The target is the outer membrane lipoprotein-sorting protein from Rufibacter.

Target sequence: MRLILFLLLFSGSLLSLKCQQNAPATENSTADPKAAAIAQNVMEALGGQEGWDNTRYLAWTFNNQYHVWDKKTNDLRYERGDSLVVIYNLDNKEGQVFLRGTQVTDTATANPILRRMYPAWANNSYWLLMPYKLQDPGVTLAYVGEGKTQAGAPAEILQMTFSKVGVTPENKYLVAVDKQSNLITEWSYFSKYTDDTATFTRPWTNYQRYGDILLSSGRSTDPADRVNIRDIAVPASLPAEVFKSPTPLDRSRIK

Starting nanobody, numbered sequentially along the chain: EVQLVESGGGLVQPGGSLRLSCAASGFTFSSYSMSWVRQAPGKGLEWIGRIKKDGNTDYNPSLKSLVTISRDNSKNTLYLQMNSLRAEDTATYYCARVDPYYEDEDSELGDLDYWGQGTTVTVSS

Every structure and binding outcome here comes from computation, not measurement.

Round 1 tries D106E in the binder's CDR3 loop, where D106 grazes the target's P112. Binding with D106E is predicted to hold, so the starting design remains the baseline. The longer glutamate only brushes target R115 and R116, probably too lightly to matter.

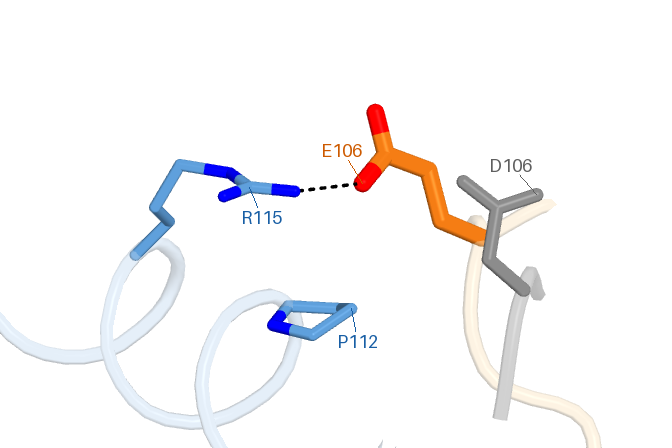
D106E near target P112 and R115, with the old side chain gray, the new one orange and target residues blue. Throughout, dashed lines are the polar contacts of just the one model drawn; the discussion ignores those that don't recur across predictions.

Round 2 is K52R+Y101D. K52, in CDR2, has no stable target contact, while Y101, in CDR3, rests against target N63. For this binder, the pair is predicted to be binding-neutral, and it is dropped. R52 stays unengaged. D101 touches target L15, hydrogen-bonds to N63 and forms a salt bridge with R226, but binder D99 loses its own bridge to R226, suggesting an even trade.

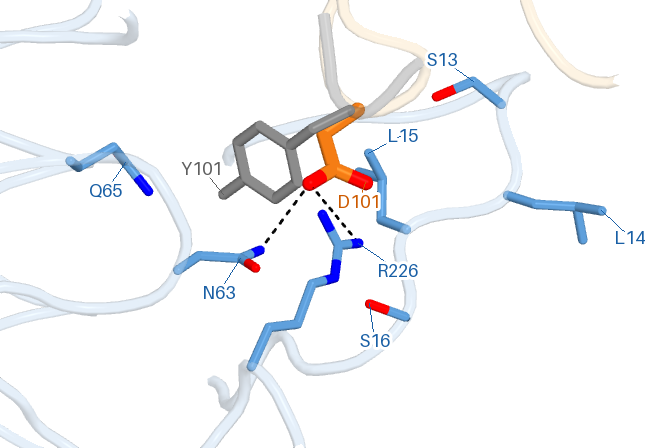
Y101D with target L15, N63 and R226.

Round 3 brings L109V, shortening a CDR3 leucine that lies against target L99 and T109. Relative to the baseline, the mutation is likely neutral for predicted binding and is not kept. Valine only skims L99, though new contacts from binder D99 and D113 to target R80 may compensate.

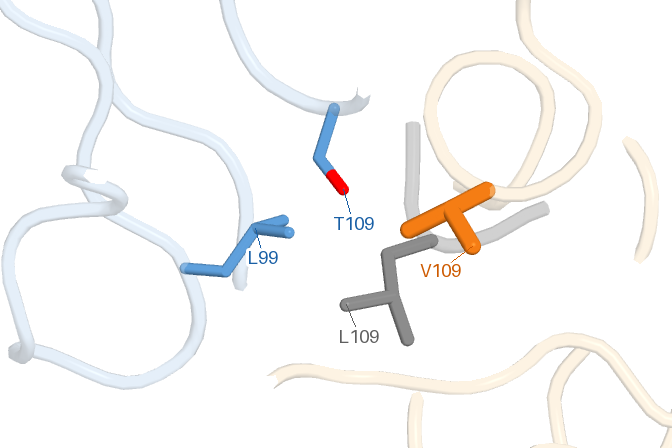
L109V beside target L99 and T109.

Round 4 combines Y102F+D106E in CDR3. Y102 leans on target Q65 and R80 and hydrogen-bonds to Q65 and Y78, while D106 grazes P112. Predicted binding improves, making this the baseline. The pose shifts: F102 keeps the packing without the hydrogen bonds, and E106 has no lasting contact. Since D106E alone was neutral, removing the hydroxyl is the likelier cause, although the contacts don't show why.

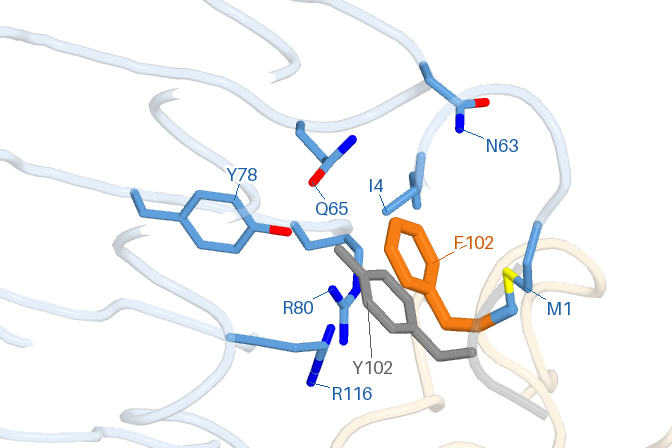
Y102F among target Q65, Y78 and R80.

Round 5 tests E105D+G110F, also in CDR3. E105 forms a salt bridge with target R116, and the backbone of G110 hydrogen-bonds to target R80. The pair is computed to help binding, and both mutations carry forward. Those two interactions survive, while F110 now nestles against target R80, L84, I113, R116 and M117. Covering this largely hydrophobic patch plausibly drives the gain, though neither mutation is tested alone.

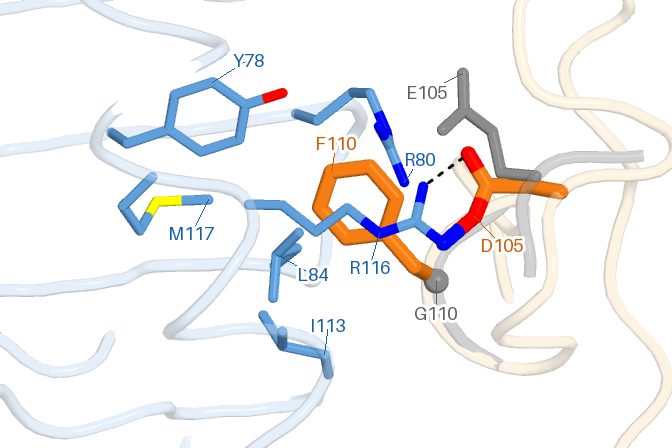
G110F and E105D with target L84, I113, R116 and M117, the old binder overlaid on the new pose.

Round 6 applies F110D+Y114G, replacing that phenylalanine and a CDR3 tyrosine resting on target G81 and D82. The pair is expected to be detrimental to binding, so the baseline stands. D110 bridges to target R116 but retains packing only with I113, and G114 loses touch. The pose shifts, breaking backbone hydrogen bonds from binder D113 and G116 to target D82 and R100. A new salt bridge apparently cannot repay the loss of both rings.

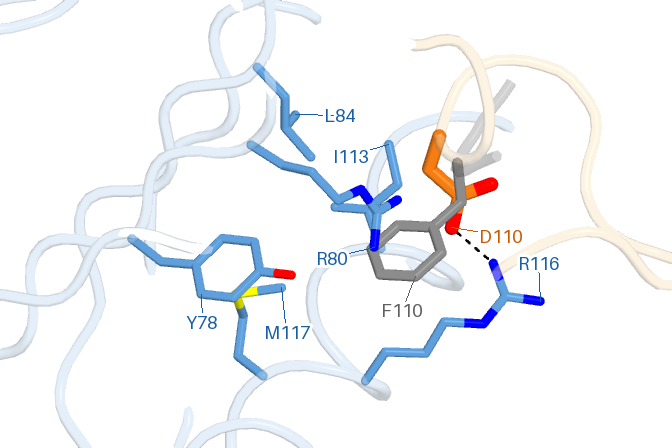
F110D facing target R80, L84, I113, R116 and M117.

Round 7 makes E108K, reversing the charge of a CDR3 residue with no consistent target contact. Modelled binding improves, and K108 joins the baseline. The lysine finds no partner either, but binder E106 gains a salt bridge to target R115, and F110 reaches target Y78. The effect looks indirect, perhaps from easing repulsion within a very acidic loop.

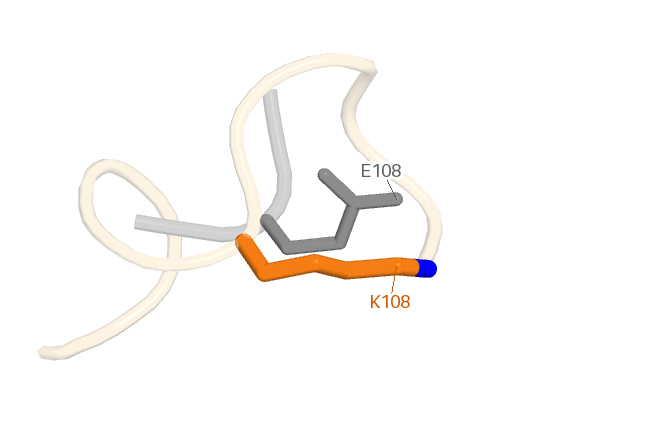
E108K, with no target residue near enough to draw.

Round 8 tries L109Y, where the leucine now contacts only target L99. For this binder, the mutation helps predicted binding and is kept. Tyrosine spans target L99 and T109, so its greater reach probably suits this surface. Nearby, binder D104 takes over from D105 in pairing with target R116, and the bridge from E106 to target R115 lapses.

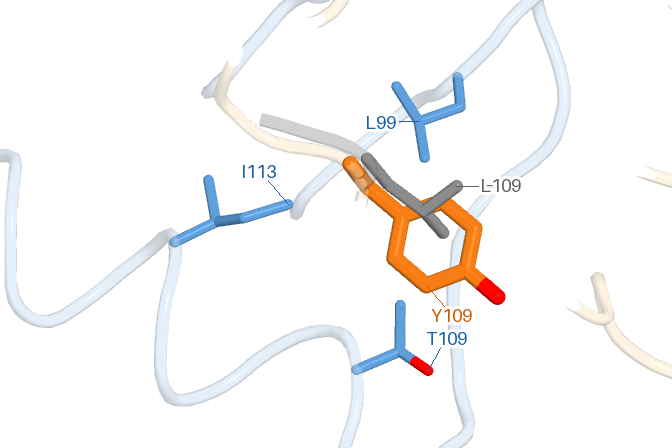
L109Y with target L99, T109 and I113.

Round 9 exchanges aromatics with Y101F+Y114W. Y101 sits against target N63 and R226, and Y114 against G81 and D82. Relative to the baseline, the pair is expected to be neutral for binding and is set aside. F101 meets target R2 and R226, and W114 meets D82, so the new rings seem to do comparable work.

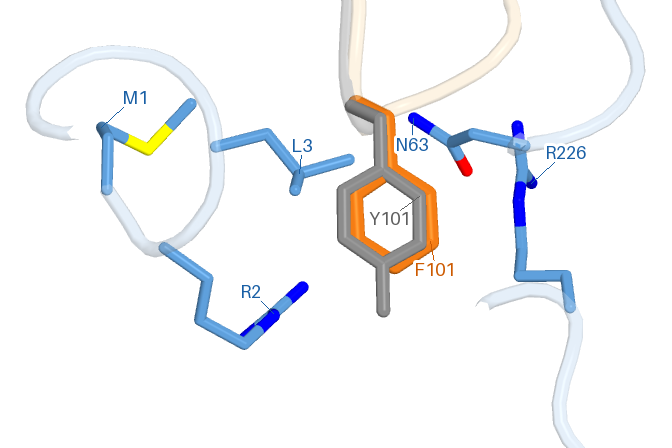
Y101F near target R2, N63 and R226.

Round 10 is D105E+D111G in CDR3. D105 has no steady partner at this point, and D111 lightly touches target R80. Binding is predicted to improve, and both mutations enter the baseline. The restored E105 bridges to target R116 in place of D104, while binder D99 and E106 gain bridges to R80 and R115. G111 still only brushes R80. Glutamate's reach, glycine's flexibility or both may align the loop's acids with these arginines.

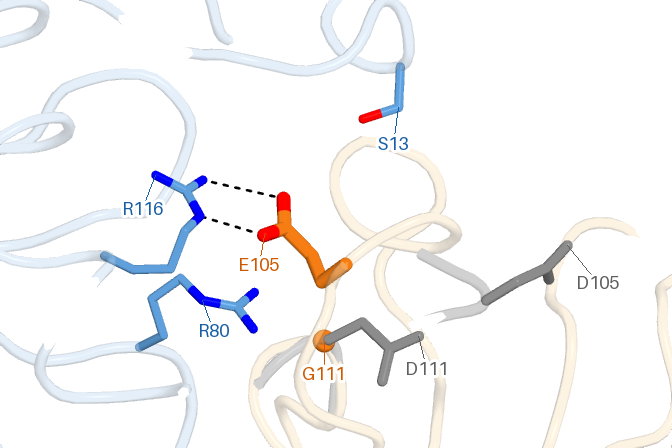
D105E and D111G with target R80 and R116, the old binder overlaid on the new pose.

Round 11 tests Y101N+G111Y, changing the tyrosine on target R226 and the glycine beside target R80. The pair is computed to hinder binding severely and is discarded. N101 trades R226 for target S11 and N63, hydrogen-bonding to the latter, and Y111 makes no stable contact. A bulky residue at 111 may strain the loop, but the contacts don't settle which mutation is responsible.

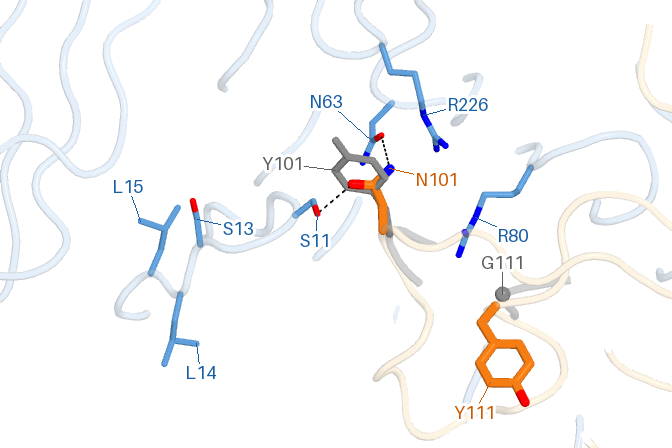
Y101N and G111Y with target S11, N63, R80 and R226.

Round 12 brings D104N+E106D in CDR3. D104 is now unengaged, while E106 lies on target P112 and bridges to R115. The pair is likely neutral for modelled binding, leaving the baseline unchanged. Neither new residue holds on to the target, which suggests that the R115 bridge is dispensable.

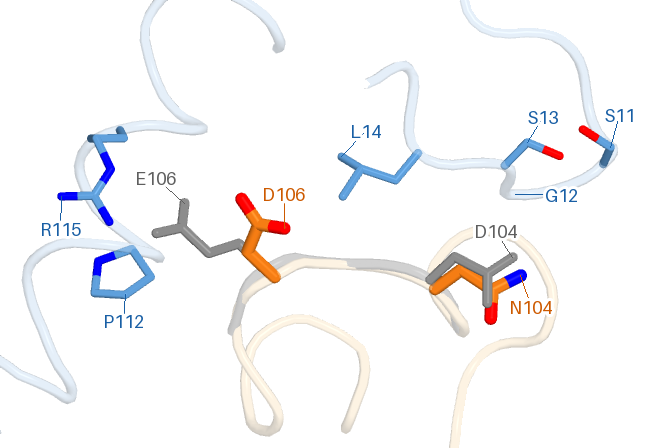
E106D and D104N with target P112 and R115.

Round 13 combines Y101R+Y109N, replacing the tyrosines that touch target R226 and target L99 and T109, respectively. Predicted binding worsens sharply, and the baseline stays. The variant cannot be placed reliably on the target, so its contacts are unknown. Repulsion between R101 and target R226 is one possible cause, and lost packing at binder position 109 is another.

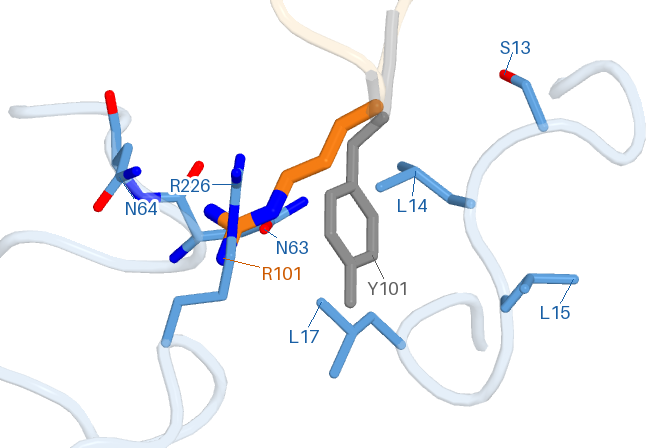
Y101R overlaid on the earlier design's pose, near target N63, N64 and R226.

Round 14 tries D113S+Y114Q in CDR3. D113 shares a backbone-to-backbone hydrogen bond with target D82, and Y114 covers G81 and D82. For this binder, the pair is predicted to be binding-neutral and is not adopted. S113 keeps the bond, which needs no particular side chain, and Q114 still rests on D82, probably explaining the tolerance.

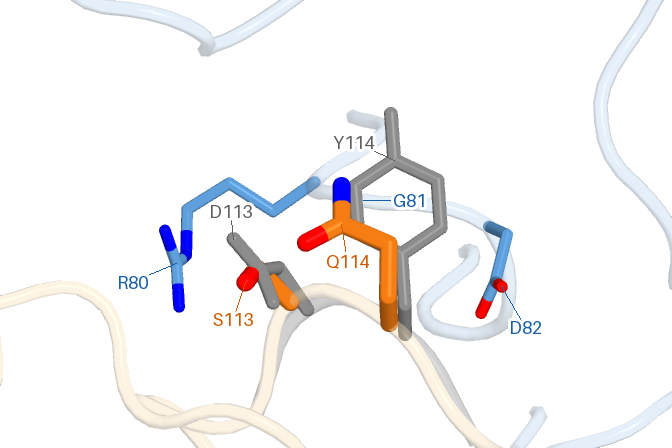
D113S and Y114Q beside target R80, G81 and D82.

The best design is the baseline from round 10, which differs from the start by Y102F+D106E+E108K+L109Y+G110F+D111G. It is predicted to bind far better than the start, with a confidently modelled interface.

Its sequence: EVQLVESGGGLVQPGGSLRLSCAASGFTFSSYSMSWVRQAPGKGLEWIGRIKKDGNTDYNPSLKSLVTISRDNSKNTLYLQMNSLRAEDTATYYCARVDPYFEDEESKYFGLDYWGQGTTVTVSS

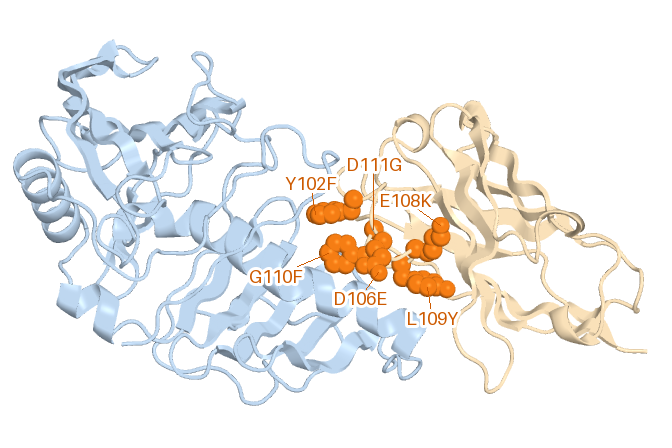
The final complex, with the target pale blue, the binder pale orange and side chains that differ from the start as orange spheres.

Against this target, the predictions favor aromatic packing from CDR3: phenylalanine at 110 for the target's Y78, L84, I113, R116 and M117, tyrosine at 109 for L99 and T109, and phenylalanine at 102 for Q65 and R80. Binder acids at 99, 105 and 106 complement target R80, R226, R116 and R115, though the bridge from 106 looks optional. More negative charge is not always preferred, since the best design has lysine at 108 and glycine at 111.

Backbone hydrogen bonds from binder residues 113, 115 and 116 hold target D82 and R100, supported by framework L45, Y94 and W115 around target L99 and R100. Binder positions 101, 113 and 114 tolerate some variety. The predictions disfavor aspartate at 110 with glycine at 114, and especially asparagine at 101 with tyrosine at 111, or arginine at 101 with asparagine at 109. Each was tested only as a pair, so the warning applies to the combination.